# Reading a nanobody interface on an Hsp20 protein, mutation by mutation

The starting design was a 124-residue nanobody, modelled against a patch of strands and loops on an Hsp20/alpha crystallin family protein from a Myxococcales bacterium. All structures and binding changes here were computed, not measured.

Target sequence: MHDRDESVARLLRFRQSLEQLIEDVLPGPADSLAAGGPPAPLDVFLRPDEVEIHVELPGARARDLEVSALGQRLVIEGVRPGERAEAGSYLCLERPIGRFRRVVELPVVADTRRATGHLRDGVLVVRIPRIQDRRGTPRPVPIDETPPR

Starting nanobody: QVQLQESGGGLVQPGGSLRLSCAASGRTFEYYPMGWFRQAPGKGREFVASINPAGDSTDYTDSVKGRFTISRDNAKNTMYLQMNNLKPEDTATYYCARMSIIRTPPPEDGAKHWGQGTQVTVSS

The predicted pose of the binder on its target:
């Protein structure tokens, strides 16, 4: 009896500790849900000549999305579609809907002025060319056949 | 916030030329694609030309290819449309727009901010 009570008490204390940690990292209460909403899942893929980003945005329309550059960051934001039912009750509400904002730090120097985006089948694909660092053509190393001066 | 102001419109005879300018406010002009659109009386807004942020990739509607040239000067926060060999069907209000990097058919759905417009009239 008392062993079960102590186990429940530990679970409650753990839950309270976790809730306090979540509250410590959340934005202020006035704007926490509007500050970008739940994150959209994304992948960042590094190719030799470009950075490729895939963002999962089911049902989103391109006109409701924005991709911006801010230095070495891309800001991907917009509105995911969703409707409230006029009657009834939600028994489960897990789909991410509404405003979102993801900031992606570019892992390499990339030319954001040539970024392109395409939305297809609920996935936004953003491609950013890498900036090539090319210096002059390599010079041959002199060999013994060259007479000294 | 971006604000866009067109200028350079006017009355011109068929075969004439005009150069439109679009001045943008703010420090982010060089990071966005830009476009020109036009609207004739009683018609919808029609895509004319677009240019990428770097200025090295352009697109034109078929009816203006070879006659119109879009360009930009990122140091001056200004986009241009050089219109040559103007025809009466080019008569419209011309708008500049800041475009999304997300390709969005039709092109007007990819416009995020619009200018106020400048009138171009081509008549004999």
């Amino acid at each position: 009896m008392h062993d079960r009570d102590e186990s429940v008490a530990r679970l409650l204390r753990f839950r309270q500790s976790l809730e306090q940690l979540i509250e410590d990292v959340l934005p202020g209460p006035a704007d926490s849900l509007a500050a970008g909403g739940p994150p959209a899942p994304l992948d960042v893929f590094l190719r030799p000549d470009e950075v490729e980003i895939h963002v999962e945005l089911p049902g989103a329309r391109a006109r409701d999305l924005e991709v911006s550059a801010l230095g070495q960051r891309l800001v991907i934001e917009g509105v995911r579609p969703g409707e409230r039912a006029e009657a009834g009750s939600y028994l489960c509400l897990e789909r991410p809907i509404g405003r979102f904002r993801r900031v992606v730090e570019l892992p390499v120097v990339a030319d954001t002025r040539r970024a392109t985006g395409h939305l297809r089948d609920g996935v936004l694909v953003v491609r950013i060319p890498r900036i090539q660092d090319r210096r002059g053509t390599p010079r041959p190393v002199p060999i013994d056949e060259t007479p000294p001066r | 916030q971006v604000q866009l102001q067109e200028s350079g419109g006017g009355l011109v005879q068929p075969g004439g030329s005009l150069r439109l300018s679009c001045a943008a406010s703010g420090r982010t002009f060089e990071y966005y694609p830009m476009g020109w659109f036009r609207q004739a009386p009683g018609k919808g807004r029609e895509f004319v030309a677009s240019i990428n942020p770097a200025g090295d990739s352009t697109d034109y509607t078929d009816s203006v290819k070879g006659r119109f040239t879009i360009s930009r000067d990122n140091a001056k926060n200004t986009m241009y449309l050089q219109m040559n060999n103007l025809k009466p069907e080019d008569t419209a209000t011309y708008y500049c727009a800041r475009m999304s990097i997300i390709r969005t058919p039709p092109p007007e759905d990819g416009a995020k901010h619009w200018g106020q417009g400048t009138q171009v009239t081509v008549s004999s």

Numbering runs sequentially along each chain, with no antibody scheme. In the binder's CDR3, Ile101 and Ile102 lay against target Val67 and its neighbours, while Ile101 and Arg103 made backbone hydrogen bonds with target Gly117. Binder Arg98 formed a salt bridge with target Glu66, and CDR2 rested on the target loop carrying Arg113 and Arg114.

Each design was compared with its parent, the best design up to that point.

## 1. Asp56Val and Ser100Val

Versus the parent, Asp56Val with Ser100Val was predicted to bind far worse. Binder Asp56 had formed a salt bridge with target Arg114, while Ser100 only grazed target Leu65. The variant had no reliable pose. Losing the charge pair was a plausible cause, though neither mutation was tested alone.

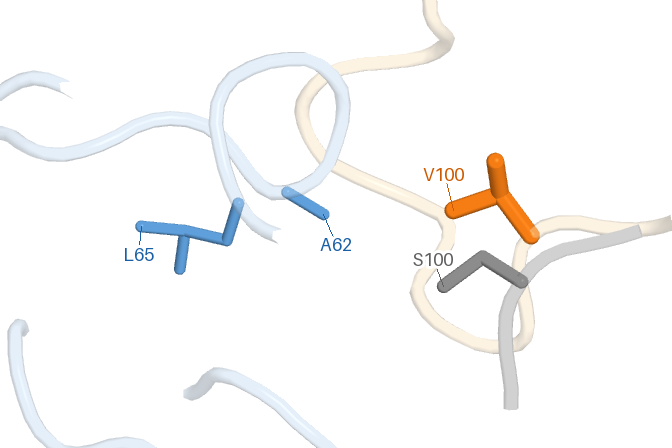
Ser100Val on the parent's pose, with the old side chain gray, the new one orange, and target Ala62 and Leu65 blue. Dashes in these pictures mark polar contacts in a single prediction; a bond that most other predictions lack is treated as absent in the text.

## 2. Ala54Gly, Arg98Leu and Ser100Thr

For Ala54Gly, Arg98Leu and Ser100Thr, the model expected binding to fall sharply, and it could not place the binder with confidence. Leucine could not replace Arg98's salt bridge to target Glu66, and glycine removed the methyl group of a residue nestled against target Arg113 and Arg114. Any of the three mutations may have contributed.

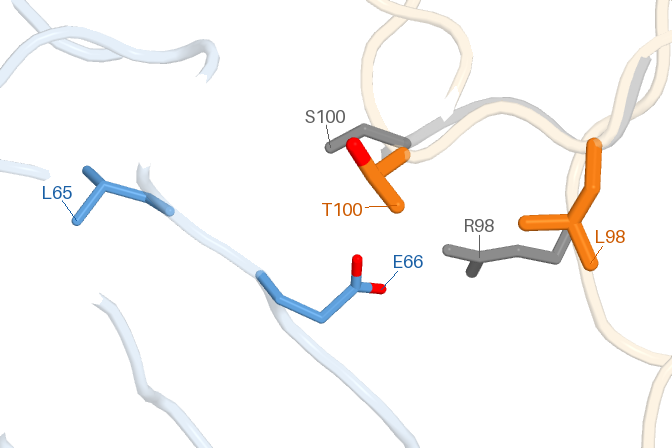
Ser100Thr and Arg98Leu on the parent's pose, with target Leu65 and Glu66.

## 3. Ala54Glu

The short version for Ala54Glu: much worse predicted binding. A carboxylate near target Arg113 and Arg114 sounds attractive, yet no dependable pose emerged. Binder Ala54 had touched both arginines and hydrogen-bonded to the Arg113 backbone, so there was probably too little room for glutamate.

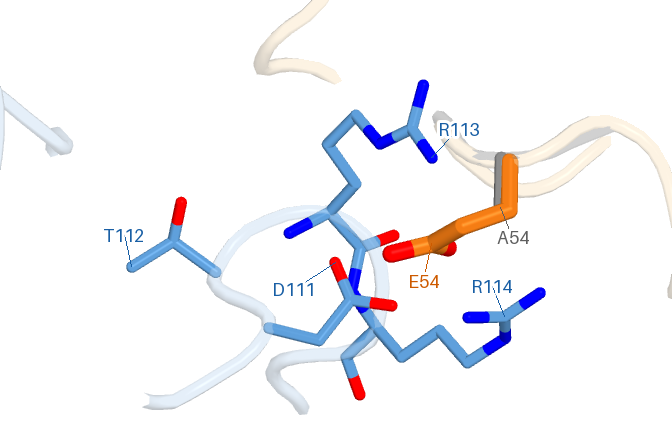
Ala54Glu on the parent's pose, with target Asp111, Thr112, Arg113 and Arg114.

## 4. Pro53Ala

With Pro53Ala, the modelled binder gripped the target better. Proline had simply rested against target Arg113, whereas alanine kept that contact and added a backbone hydrogen bond to it. Removing the ring frees an amide NH and relaxes the backbone, which may have let CDR2 settle. This became the parent.

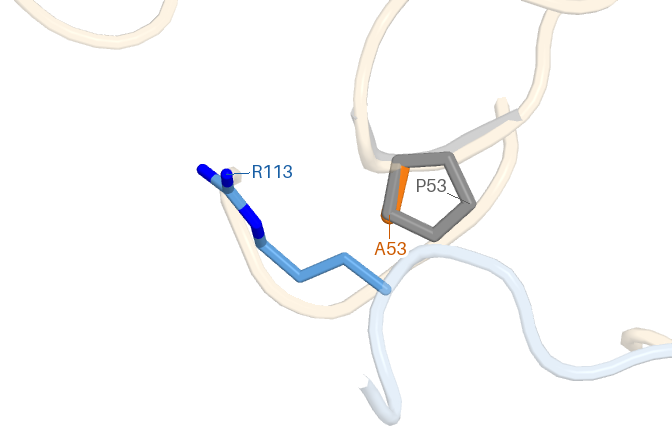
Pro53Ala beside target Arg113, with the old binder laid onto the new pose.

## 5. Ala54Trp, Asp109Tyr and Lys112Tyr

Against the parent, Ala54Trp, Asp109Tyr and Lys112Tyr were predicted to bind far worse, with no trustworthy pose. Binder Asp109 had leaned on target Arg63, and Lys112 had hydrogen-bonded to the backbone of target Arg63 and Leu65. Losing that lysine or crowding position 54 could each explain the drop.

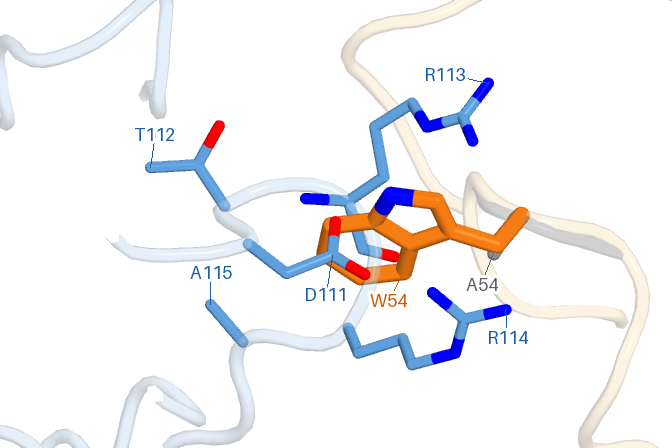
Ala54Trp on the parent's pose, with target Asp111 through Ala115.

## 6. Ile101Thr

For Ile101Thr, binding was expected to fall. Threonine kept the backbone bond to target Gly117 and the packing against Ala115 and Thr116, but lost contact with Val67. The smaller, more polar side chain apparently covered this hydrophobic spot less well.

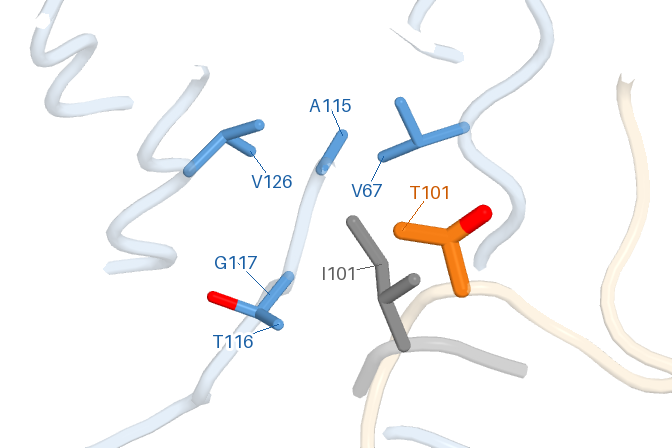
Ile101Thr among target Val67, Ala115, Thr116, Gly117 and Val126.

## 7. Tyr32Ala and Asp56Pro

In short, Tyr32Ala with Asp56Pro was predicted to weaken binding. Binder Tyr32 had sat against target Ser68 and Asp56 had paired with target Arg114, but neither replacement held a steady contact. Binder Asp109 also lost its packing on target Arg63. New contacts from binder Tyr31 to target Gly71 and Arg113 evidently did not compensate.

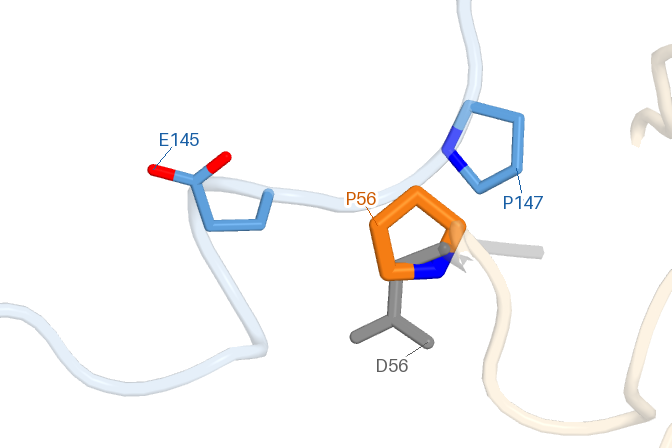
Asp56Pro with target Glu145 and Pro147, with the old binder laid onto the new pose.

## 8. Glu30Arg

With Glu30Arg, the predicted grip stayed about the same. Either side chain only brushed target Arg113, which may be why reversing the charge mattered so little. The pose shifted, with binder Tyr32 gaining a hydrogen bond to target Ser68 and Asp109 losing its packing on target Arg63. The Pro53Ala design remained the parent.

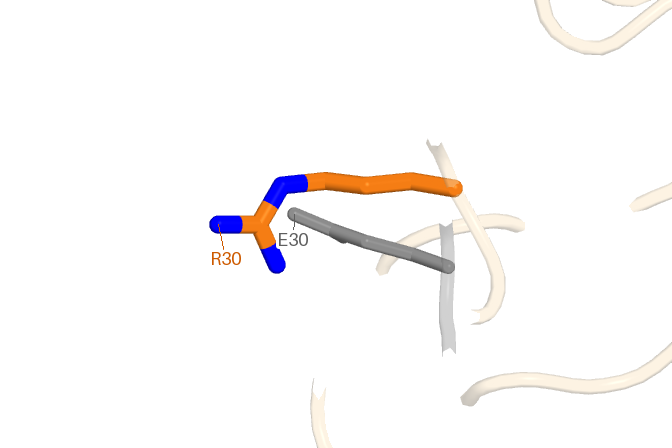
Glu30Arg, with no target residue close enough to draw.

## 9. Tyr32Phe and Arg103Lys

Compared with the parent, Tyr32Phe plus Arg103Lys was computed to bind better. Phenylalanine still lay against target Ser68, so that contact needed no hydroxyl. Lysine kept the backbone bond to target Gly117 and the packing on His118 but gave up Thr116, while binder Ile102 gained contact with Gly117. CDR3 may have seated more snugly, although neither mutation could be credited alone. Both were carried forward.

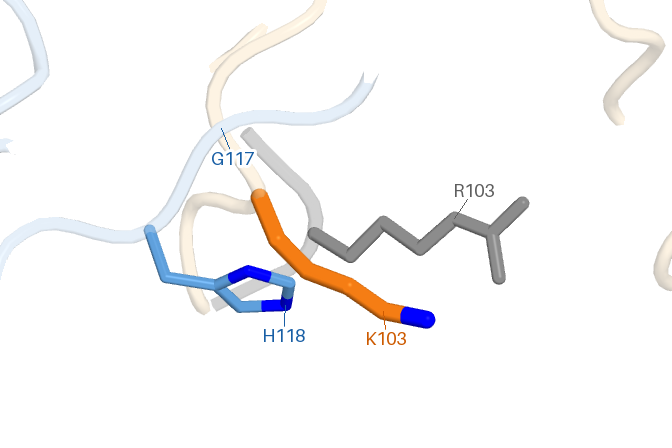
Arg103Lys beside target Gly117 and His118, with the old binder laid onto the new pose.

## 10. Ile101Leu, Thr104Tyr and His113Trp

For Ile101Leu, Thr104Tyr and His113Trp, the model expected a steep fall in binding. Binder Tyr104 reached target Arg63 and binder Trp113 reached target Glu66, but the pose moved. Leu101 and Ser100 now hydrogen-bonded to the backbone of target Val67, and binder positions 101 and 103 both lost their bonds to target Gly117. Binder Lys103 also left target His118, and Lys112 lost its bond to target Arg63. The new contacts seemed a poor trade for the original strand pairing.

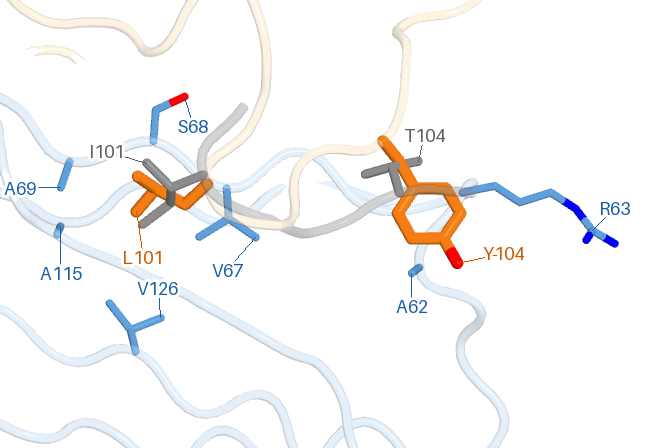
Ile101Leu and Thr104Tyr, with target residues including Ala62, Arg63, Val67 and Ala115.

## 11. Ala54Gly, Lys103Phe and Asp109Tyr

The upshot for Ala54Gly, Lys103Phe and Asp109Tyr: far worse modelled binding. Binder Ala54 had fitted against the target's arginine loop and Lys103 against target His118, while Asp109 hardly reached target Arg63. Glycine may have loosened CDR2, but without a credible pose the cause stayed open.

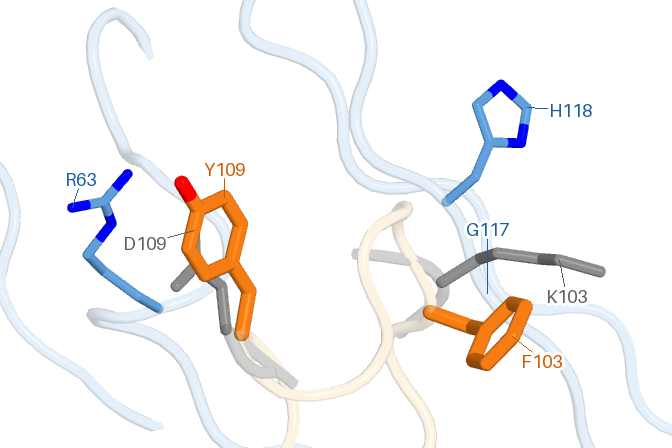
Lys103Phe and Asp109Tyr, with target Arg63, Gly117 and His118.

## 12. Glu30Arg, Tyr31Ser and Pro106Asn

With Glu30Arg, Tyr31Ser and Pro106Asn, the binder was predicted to hold the target better. Position 30 still only skimmed target Arg113, Ser31 dropped tyrosine's faint contact with target Ala69 through Gly71, and position 106 had no steady contact before or after. Binder Thr104 also stopped packing against target Ala62. These contacts did not explain the gain. All three mutations passed into the parent.

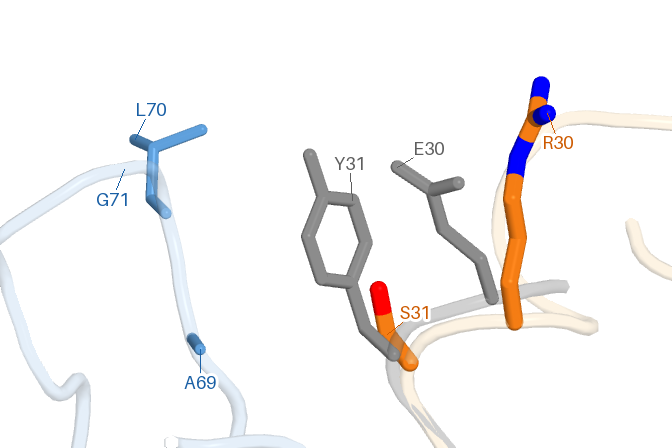
Tyr31Ser and Glu30Arg, with target Ala69, Leu70 and Gly71.

## 13. Ala53Met and Asp109Tyr

Relative to the parent, Ala53Met with Asp109Tyr bound far worse in the model. Methionine touched target Arg113 and Ala115 but lacked alanine's backbone bond to Arg113, and binder Phe32 gained contact with target Glu66. Position 109 stayed at the fringe of target Arg63. Bulk at 53 was a reasonable suspect, but every design containing Asp109Tyr also fared badly.

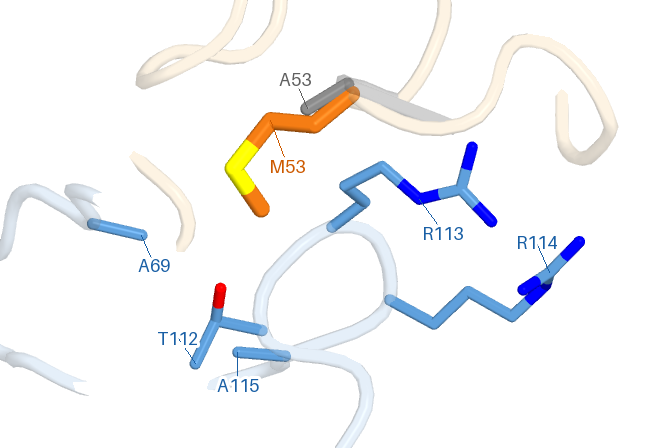
Ala53Met with target Ala69 and Thr112 through Ala115, with the old binder laid onto the new pose.

## 14. Ala53Thr

For Ala53Thr, the model expected binding to hold. Threonine stayed against target Arg113 without the backbone bond, and binder Phe32 again picked up target Glu66. That bond therefore looked dispensable, and alanine's advantage over proline may have owed as much to backbone freedom. The parent kept alanine.

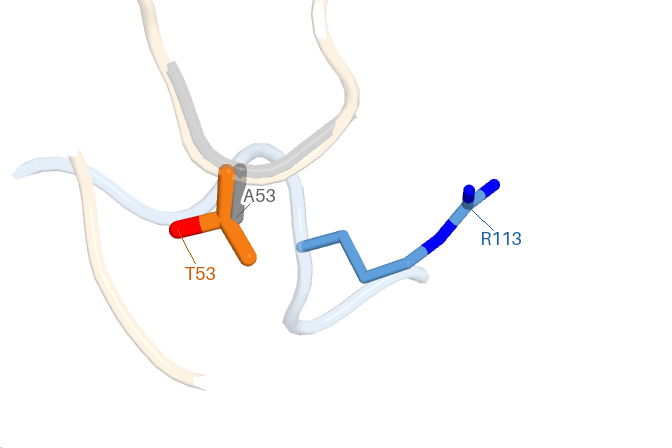
Ala53Thr beside target Arg113.

## 15. Asn52Lys and Asp56Phe

The short version for Asn52Lys with Asp56Phe: predicted binding was much weaker. Binder Asn52 had lightly touched target Arg113 and Arg114, and Asp56 had supplied the salt bridge to Arg114. No convincing pose remained. Adding a positive charge while removing a negative one probably suited this basic loop poorly.

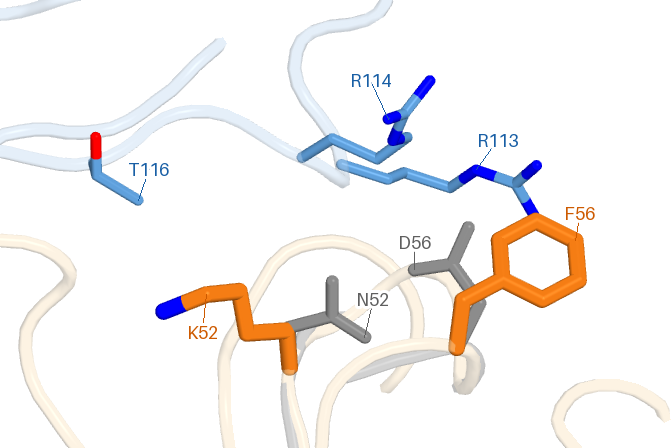
Asp56Phe and Asn52Lys on the parent's pose, with target Arg113, Arg114 and Thr116.

## The final design

Design 12 was the best overall and was predicted to bind far better than the start, with a confidently modelled interface. It carried Glu30Arg, Tyr31Ser, Tyr32Phe, Pro53Ala, Arg103Lys and Pro106Asn.

Final nanobody: QVQLQESGGGLVQPGGSLRLSCAASGRTFRSFPMGWFRQAPGKGREFVASINAAGDSTDYTDSVKGRFTISRDNAKNTMYLQMNNLKPEDTATYYCARMSIIKTPNPEDGAKHWGQGTQVTVSS

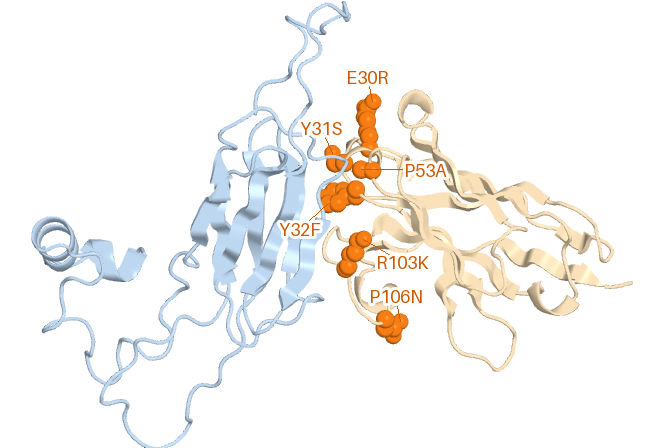
The final complex, with the target pale blue, the binder pale orange and side chains that differ from the start as orange spheres.

## What this target wants from a binder

The predictions favored a CDR3 paired with the backbone of target Gly117 through binder positions 101 and 103. Isoleucine suited 101, covering target Val67, and lysine served at 103 against target His118. Binder Ile102, never varied, covered target Leu65, Val67 and Leu124.

Around that core, the favored designs kept binder Asp56 opposite target Arg114, Arg98 opposite target Glu66, Lys112 on the backbone of target Arg63 and Leu65, and an aromatic ring at 32 against target Ser68. None of those four was mutated alone, so their individual worth remained uncertain.

Against the target's arginine loop, the predictions preferred small binder residues: alanine or threonine over proline at 53, and alanine at 54. They argued against bulk at either position, glycine at 54, a smaller polar residue at 101, giving up either salt bridge, and trading the Gly117 pairing for extra contacts. Of these warnings, only glutamate at 54 and threonine at 101 were tested in isolation.